The surface that this binder covered was a stretch of beta sheet and the helix beside it, a partly greasy patch with positive charges around its rim. It belonged to a TonB C-terminal domain-containing protein from Xanthobacteraceae.

The target sequence was: MSGALAKLWLGFTFAMAFALASPAGFALEARLPVNAVPVGTMDELGKALFACWAPPVGTEGSEITFRFGLTAKGELRGKPLASYSVLTGSKERQRAFVEAALLALSRCTPVRMTEQFARVAASRVLILRFVSGERRA

The starting design, a 66-residue minibinder, was: MKKYLEFQEPPETPPELLRMRIEEKLNEDVSSVDDMIDKIEEMRKIFKKLGYKPTPDKGSYYKPKQ

Predicted complex (target, then binder):
Amino acid sequence: MSGALAKLWLGFTFAMAFALASPAGFALEARLPVNAVPVGTMDELGKALFACWAPPVGTEGSEITFRFGLTAKGELRGKPLASYSVLTGSKERQRAFVEAALLALSRCTPVRMTEQFARVAASRVLILRFVSGERRA
Amino acid sequence: MKKYLEFQEPPETPPELLRMRIEEKLNEDVSSVDDMIDKIEEMRKIFKKLGYKPTPDKGSYYKPKQ
């Protein structure tokens, strides 16, 4: 709290003037949940997360399972652990499949949850299995 | 770490603790999707060699009683 900190504040105020135009809008976009209706059950949570799942063309037969956690605000708690996979096809198709699964988790979090369910979900290890190979109608 | 299994061991690490250590080590520093793919396969080979099987939900591994 001495004079050295005061000099750092002068430099900080210059950067703050630039930030006024950007951070508020950016922060709001980065943090809004993607689901309109809060989920209240594990089944609804799974459906909400799978809404962002888009298996790449040509990856039929591949699967990957992630173990992960959510905060009470529905954010991913750290990095998901890839616990199991069966990956088919070329290395490029395998990479595309895994990237799509990670993207699904990234795109559909934060997930909006009811207050009661958030306490349940945030206290548990969650497991989600992404599969490519569903027949299309 | 792999040479760990070539020797007759002293009192063994409990299977659940060993599983946790293997998972933690292989996931400690995943640098890319390609690295993740390689590490998942390495983990599968290690657990297979040690006599573990995937859980029904594929969220982990366990060692059958025998």

Every structure and binding effect described here was predicted by computer, and none was measured at the bench.

At the start, the binder's second helix laid Val33, Met36, Ile37 and Ile40 against that patch, while its Asp34 and Asp38 paired with target Arg95 and Lys91. Its first helix reached target Arg67 and Leu81. Each round mutated the incumbent, the best binder so far, so every mutated residue was the binder's.

Round one combined Glu23Pro and Ile37Leu. Glu23, in the first helix, had formed a salt bridge with target Arg67 and leaned on Leu81; Ile37 had nestled among target Leu87, Gln94, Arg95 and Val98. The predicted grip loosened sharply. No reliable bound arrangement emerged. Proline, which removes the charge and disrupts helices, was the likelier culprit.

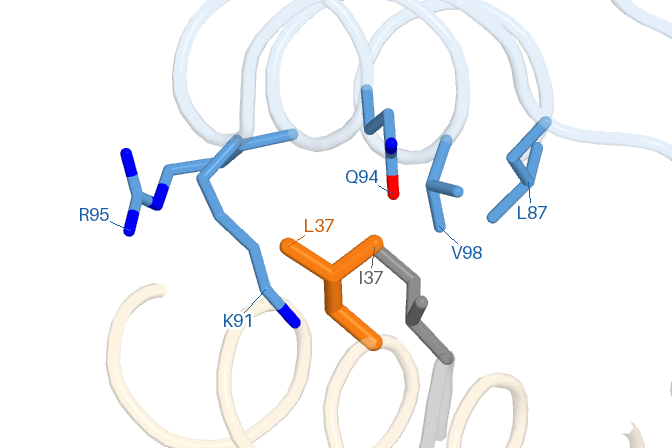
Ile37Leu, with the old side chain gray, the new one orange, and target residues including Leu87, Gln94 and Val98 blue. These views use one predicted model apiece and draw its polar contacts as dashes; the description keeps to bonds found in a majority of the models.

Round two paired Ile37Thr, at that same site, with Met43Arg, farther along the second helix, where methionine had touched target Ser83. By prediction, this variant might well bind far less tightly than the incumbent. Arg43 reached target Leu81 and hydrogen-bonded to the backbone of target Ala82, but Thr37 only grazed its neighbours. A small, polar side chain probably left that hollow underfilled.

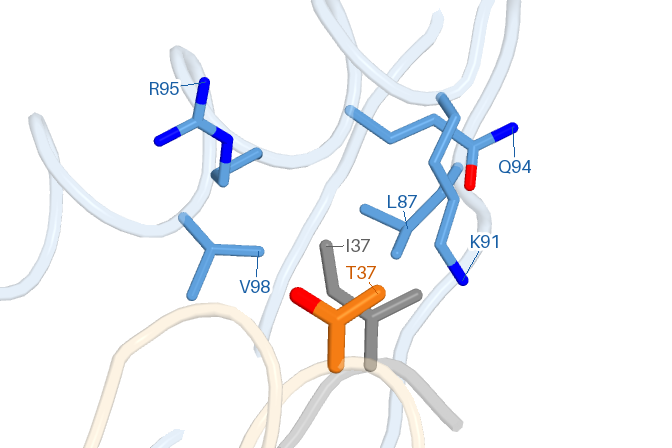
Ile37Thr among target Leu87, Gln94, Arg95 and Val98.

Round three brought Gly59Lys and Tyr61His to the third strand. The glycine backbone had hydrogen-bonded to target Arg67, and the tyrosine had rested on target Tyr84. The computed verdict was inconsequential, and the incumbent stayed. Neither new residue held a steady contact, but the binder shifted and its Tyr4 met target Phe50 and Arg129, perhaps compensating.

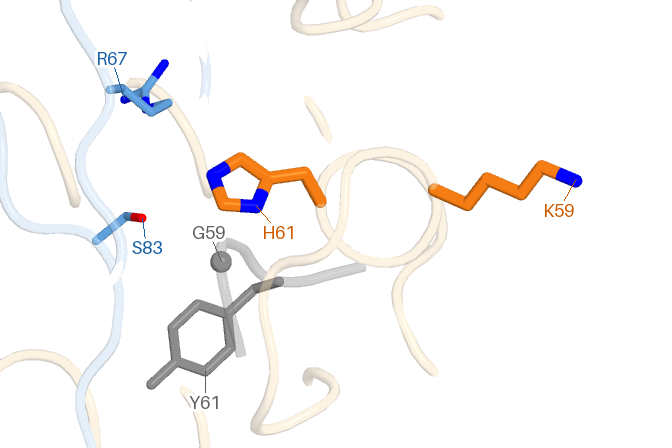
Gly59Lys and Tyr61His near target Arg67 and Ser83, with the old binder overlaid on the new pose.

Round four tried Ile37Met with Ile40Lys. Ile40 had sat against target Ala82 and Ser85, one turn from Ile37 in its hollow. The predicted consequence for complex formation was a large loss. The binder could not be placed with confidence, plausibly because burying a lysine's charge is costly, though methionine may have contributed.

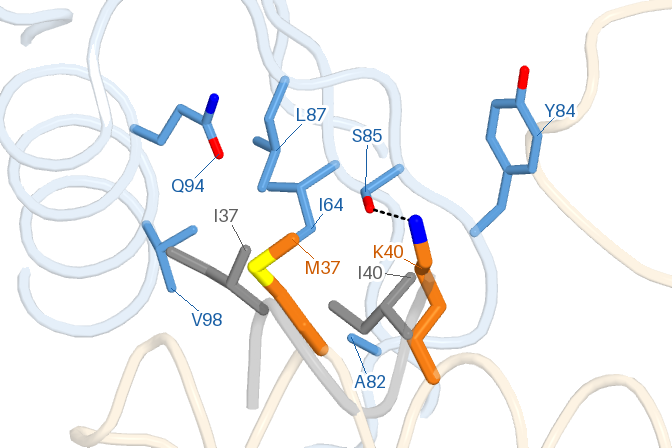
Ile37Met and Ile40Lys with target Ile64, Ala82, Ser85 and Leu87.

Round five made Val33Lys and Asp38Thr. Val33 had lain against target Arg95, Val98 and Glu99, and Asp38 had paired with target Lys91. Relative to the incumbent, this was modelled as a much poorer binder, with no dependable pose. Adding a positive charge and removing a negative one probably suited this lysine- and arginine-bearing helix badly.

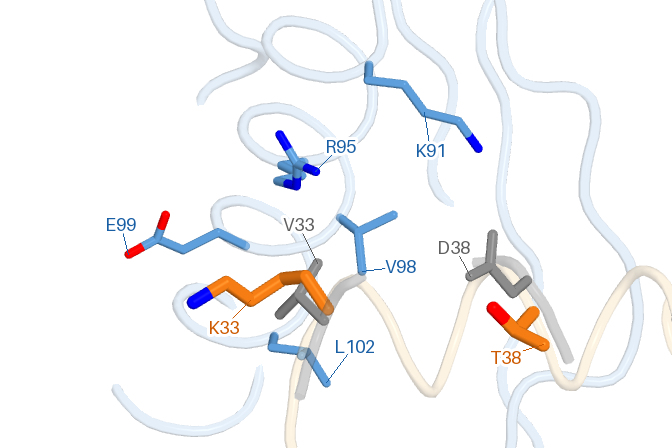
Val33Lys and Asp38Thr beside target Lys91, Arg95, Val98 and Glu99.

Round six, Glu23His with Asp34Gln, replaced the acids that had paired with target Arg67 and Arg95. Adding these mutations was expected to make binding much weaker. No convincing complex formed, suggesting that largely neutral side chains could not stand in for one or both salt bridges.

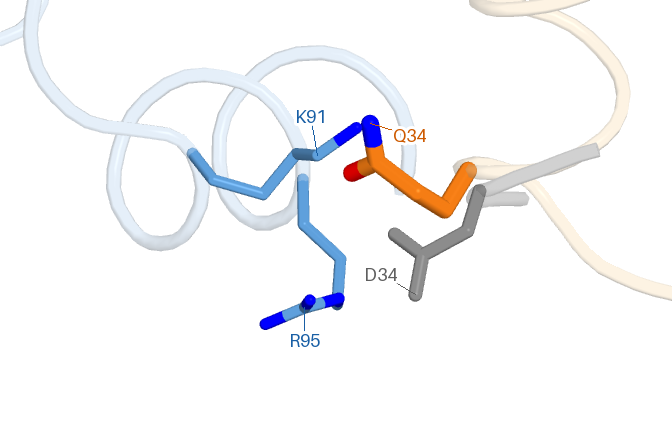
Asp34Gln near target Lys91 and Arg95, with the variant overlaid on the earlier pose.

Round seven joined Met36Ser to Asp38Tyr. Met36 had reached target Phe66 and Leu102, while Asp38 had held target Lys91. The modelled grip slackened greatly, leaving the binder's position uncertain. Serine was probably too short and polar to replace methionine, and tyrosine offered no charge to the lysine.

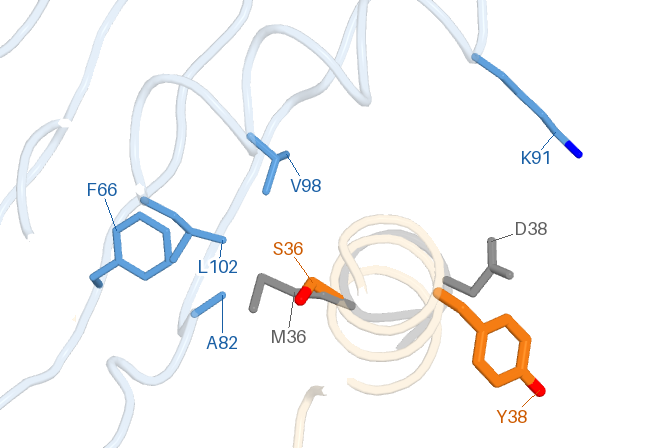
Met36Ser and Asp38Tyr with target Phe66, Lys91 and Leu102.

Round eight introduced Arg19Asp and Pro54Val. Arg19, in the first helix, had sat near the like charge of target Arg67; Pro54, in the second strand, had touched target Tyr84. The prediction was that this variant might well bind far less tightly. Val54 kept that contact and Asp19 found no partner. The binder shifted, its Tyr4 and Leu5 engaging while its Lys58 left target Glu63 and Tyr84. These contacts did not readily explain so large a drop.

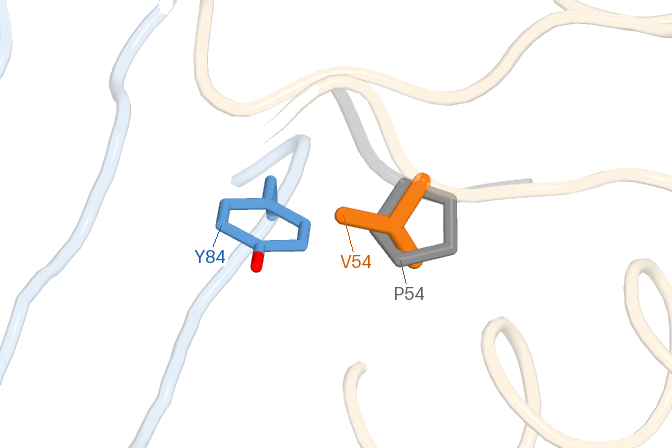
Pro54Val beside target Tyr84, with the old binder overlaid on the new pose.

Round nine tested Val30Glu and Ile40Tyr. Val30, in a loop, had just brushed target Lys79, while Ile40 had fitted against target Ala82 and Ser85. The computed verdict was strongly detrimental. There was no trustworthy pose to inspect, but a tyrosine ring may have been too bulky for the isoleucine's place.

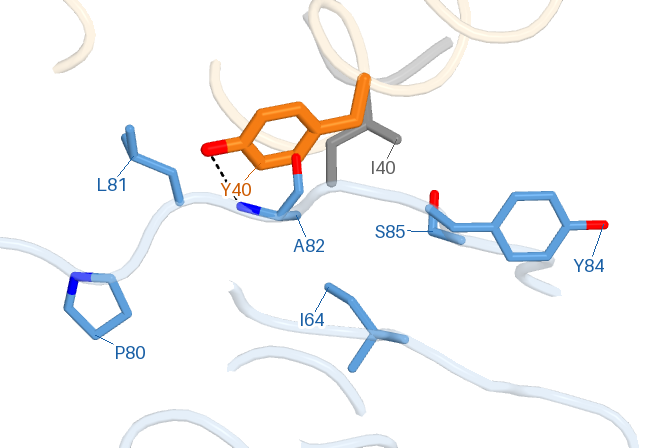
Ile40Tyr among target Ile64, Ala82, Tyr84 and Ser85.

Round ten made Glu23Asp and Ile40Thr, at the contacts with target Arg67 and Leu81 and with target Ala82 and Ser85, respectively. For complex formation, the predicted consequence was a loss, though milder than the earlier ones. In a shifted pose, Thr40 touched target Ala82 and Tyr84 and hydrogen-bonded to Ser85, while binder Asp23 held nothing steadily. Aspartate kept the charge but apparently lacked the reach.

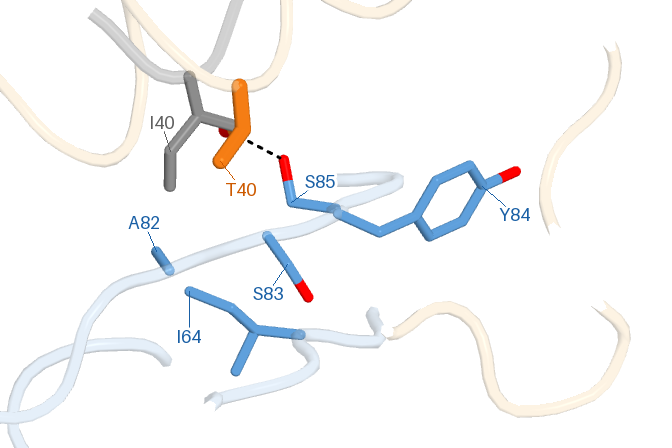
Ile40Thr beside target Ala82, Tyr84 and Ser85.

Round eleven combined Lys58Trp and Tyr61Leu. Both old residues had rested on target Tyr84, and Lys58, in a loop, had also paired with target Glu63 while lying near the positive target Arg129. Against the incumbent, this was predicted to be a roughly equivalent binder, and it was not kept. Neither replacement made lasting contact. The binder shifted, and its Tyr4 and Leu5 engaged, possibly offsetting the losses.

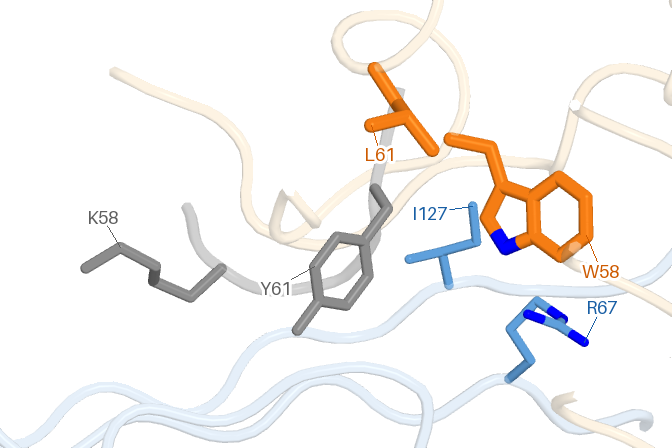
Lys58Trp and Tyr61Leu near target Arg67 and Ile127, with the old binder overlaid on the new pose.

Round twelve tried Val30Arg and Ile40Phe, revisiting the light touch on target Lys79 and the seat at target Ala82 and Ser85. These mutations were expected to weaken binding severely, and no clear pose emerged. A second aromatic residue at position 40 reinforced the suspicion of crowding, although the arginine might also have been repelled by target Lys79.

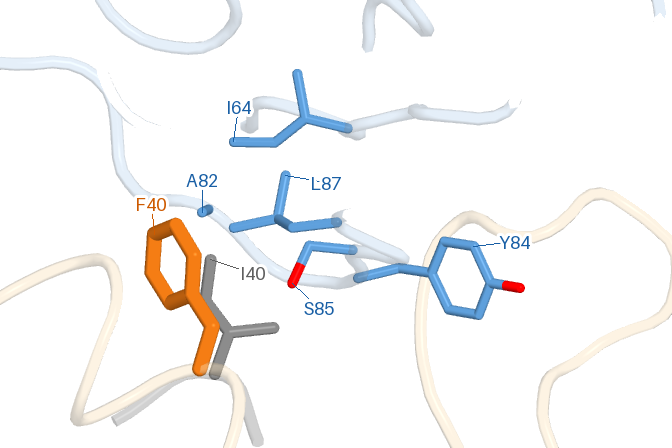
Ile40Phe among target Ile64, Ala82, Ser85 and Leu87.

Round thirteen paired Glu23Asp with Ile37Pro, changing the partner of target Arg67 and the residue between target Leu87 and Val98. The computed grip loosened drastically, with no settled placement. Proline probably distorted the second helix, compounding any cost of the shorter acid.

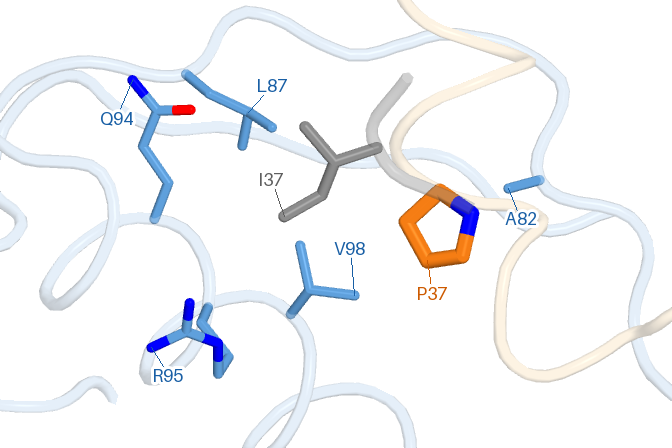
Ile37Pro near target Leu87, Gln94 and Val98, with the variant overlaid on the earlier pose.

Round fourteen put Glu23Trp and Asn27Tyr into the first helix. Both old residues had touched target Leu81, and Glu23 had paired with target Arg67. As modelled, the variant might well bind much less tightly than the incumbent. Its pose was unresolved; the missing charge, the two large rings, or both could have been responsible.

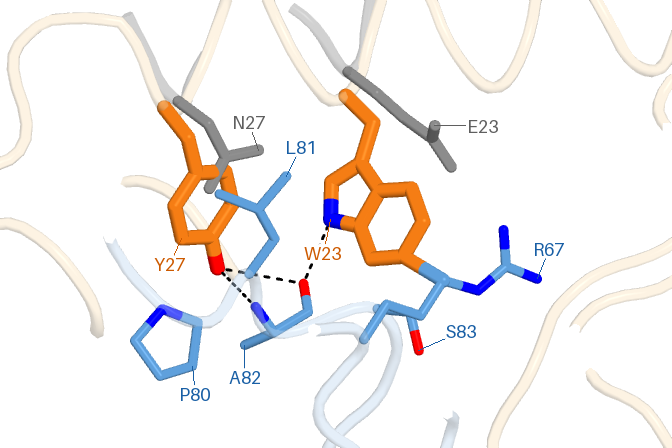
Glu23Trp and Asn27Tyr with target Arg67, Leu81 and Ala82.

Round fifteen combined Ile37Leu and Gly59Ala. Ile37 had occupied the hollow by target Leu87, and the Gly59 backbone had bonded to target Arg67. The computed verdict was beneficial, and this variant became the incumbent. Leu37 exchanged target Leu87 for Lys91, while Ala59 touched target Ile127 and hydrogen-bonded through its backbone to target Ser83. Binder Asp38 lost its salt bridge, but binder Tyr4 met target Phe50 and paired backbones with target Arg129, and binder Leu5 reached target Met42.

Alanine may have steadied the third strand, since it is less flexible than glycine, but neither mutation was tested alone. The Tyr4 and Leu5 contacts had appeared before without a gain, so they were hardly the whole explanation. Leucine's acceptability here also pointed back to proline in round one.

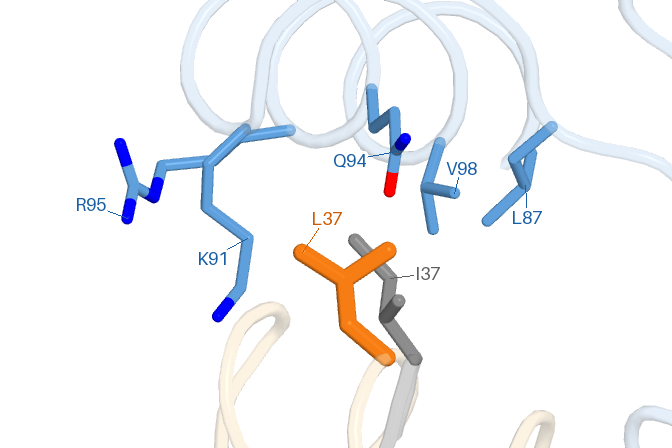
Ile37Leu among target Leu87, Lys91, Gln94, Arg95 and Val98.

Round sixteen applied Leu37Ile and Thr55Asn to the new incumbent. Leu37 had touched target Lys91, Gln94, Arg95 and Val98; Thr55, in the second strand, had lacked a steady partner. The predicted consequence for complex formation was a gain, and both mutations were carried forward. Ile37 recovered target Leu87, while Asn55 only skimmed target Tyr84. Binder Glu24 gained a salt bridge with target Arg67, and binder Asn27 reached target Ala82, though binder Glu23 left target Leu81. Better seating of both helices was a plausible reason, with the credit impossible to divide.

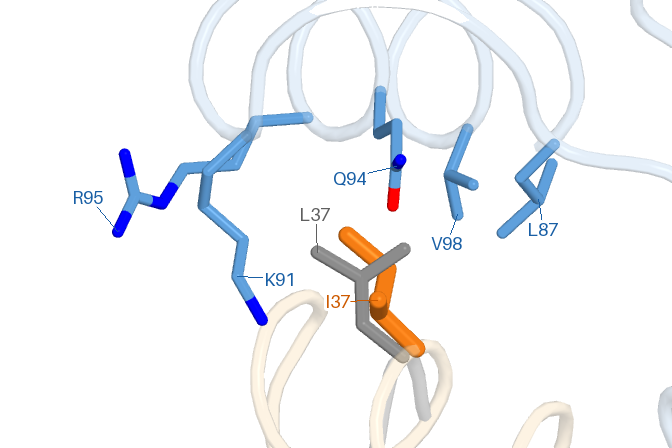
Leu37Ile among target Leu87, Lys91, Gln94, Arg95 and Val98.

Round seventeen made Leu5Tyr and Arg44Pro. Leu5, in the first strand, had settled among target Met42, Leu45, Gly46, Leu126 and Leu128; Arg44, in the second helix, had made no lasting contact. Relative to the incumbent, this was modelled as about an equal binder, and it was set aside. Tyr5 reached target Phe50 and hydrogen-bonded to target Asp43, but gave up target Leu45 and Leu126. Gains and losses, here and elsewhere, seemed to cancel.

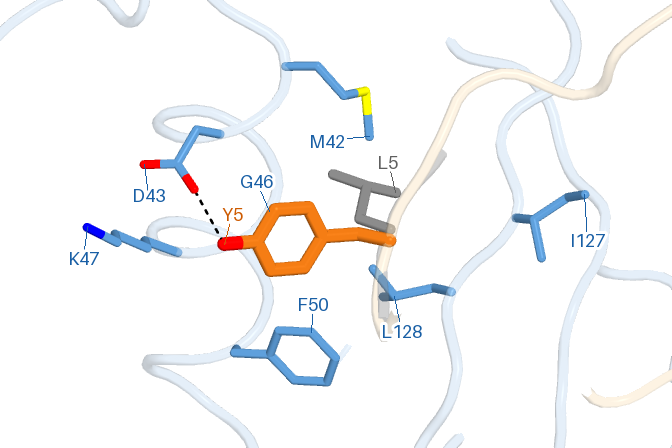
Leu5Tyr with target Met42, Asp43, Phe50 and Leu128.

Round eighteen tried Phe7Trp and Glu9Asn. Phe7, also in the first strand, had lain among target Met42, Val120, Ala121, Arg124 and Leu126, while Glu9, in a loop, had scarcely reached target Arg124. Adding the pair was expected to leave binding much the same, so the incumbent remained. Trp7 kept those neighbours and added target Phe117; Asn9 held nothing. Phenylalanine apparently covered the site well enough already.

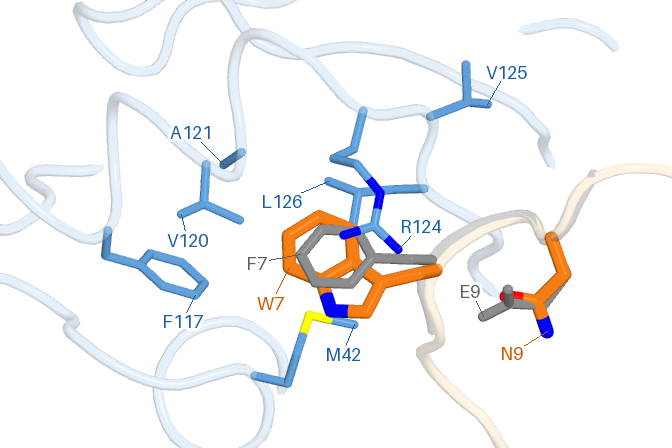
Phe7Trp and Glu9Asn near target Met42, Phe117, Val120 and Arg124.

Round nineteen paired Asn27Thr with Ile37Trp. Asn27 had rested on target Leu81 and Ala82, hydrogen-bonding to the latter's backbone, and Ile37 had filled its usual hollow. The predicted grip loosened greatly, and no reliable complex emerged. Tryptophan was probably too large, and threonine may have missed the hydrogen bond.

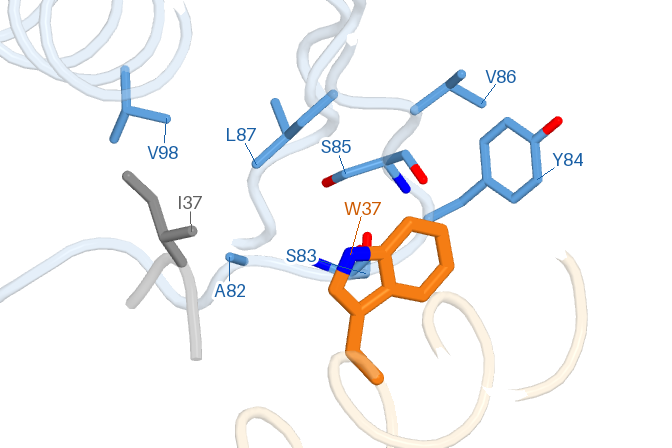
Ile37Trp near target Ala82, Ser85, Leu87 and Val98, with the variant overlaid on the earlier pose.

The best design overall was therefore the one from round sixteen, predicted to bind far better than the start. With isoleucine back at position 37, it differed only by Thr55Asn and Gly59Ala.

Its sequence was: MKKYLEFQEPPETPPELLRMRIEEKLNEDVSSVDDMIDKIEEMRKIFKKLGYKPNPDKASYYKPKQ

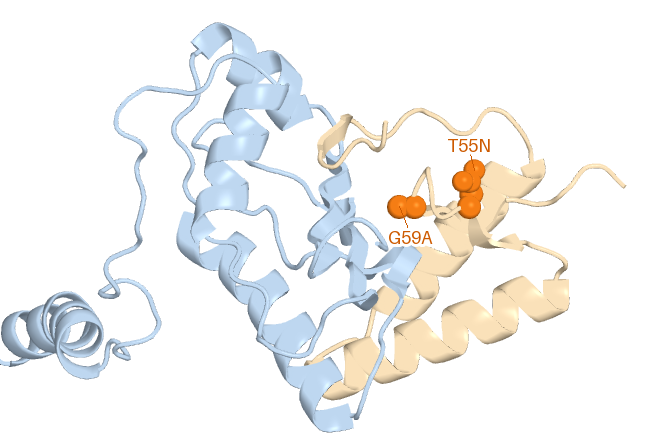
The whole final complex, with the target pale blue, the binder pale orange, and the Thr55Asn and Gly59Ala side chains as orange spheres.

So what did this target want from a binder? The predictions favored a helix with medium-sized hydrophobic side chains, Val33, Met36, Ile37 and Ile40, over target Phe66, Ala82, Leu87, Val98 and Leu102, with leucine also tolerated at binder position 37. Around that core they favored acids: binder Glu23 and Glu24 for target Arg67, Asp34 for target Arg95, and Asp38 for target Lys91. Binder Asn27 supplied a hydrogen bond to the target's backbone.

The favored design also paired the backbones of its Tyr4, Glu6 and Gln8 with target Arg129, Ile127 and Val125, and placed leucine and phenylalanine at binder positions 5 and 7, where larger rings brought no clear predicted gain. It carried a small alanine at 59 and asparagine at 55, while positions 58 and 61 had appeared forgiving in the starting design.

Because mutations always came in pairs, the warnings were inferences too. The predictions argued against prolines at the helices' contact positions, aromatic bulk at 37 or 40, charged or small polar residues in the hydrophobic core, and shortening or neutralizing the acids that met the target's positive rim.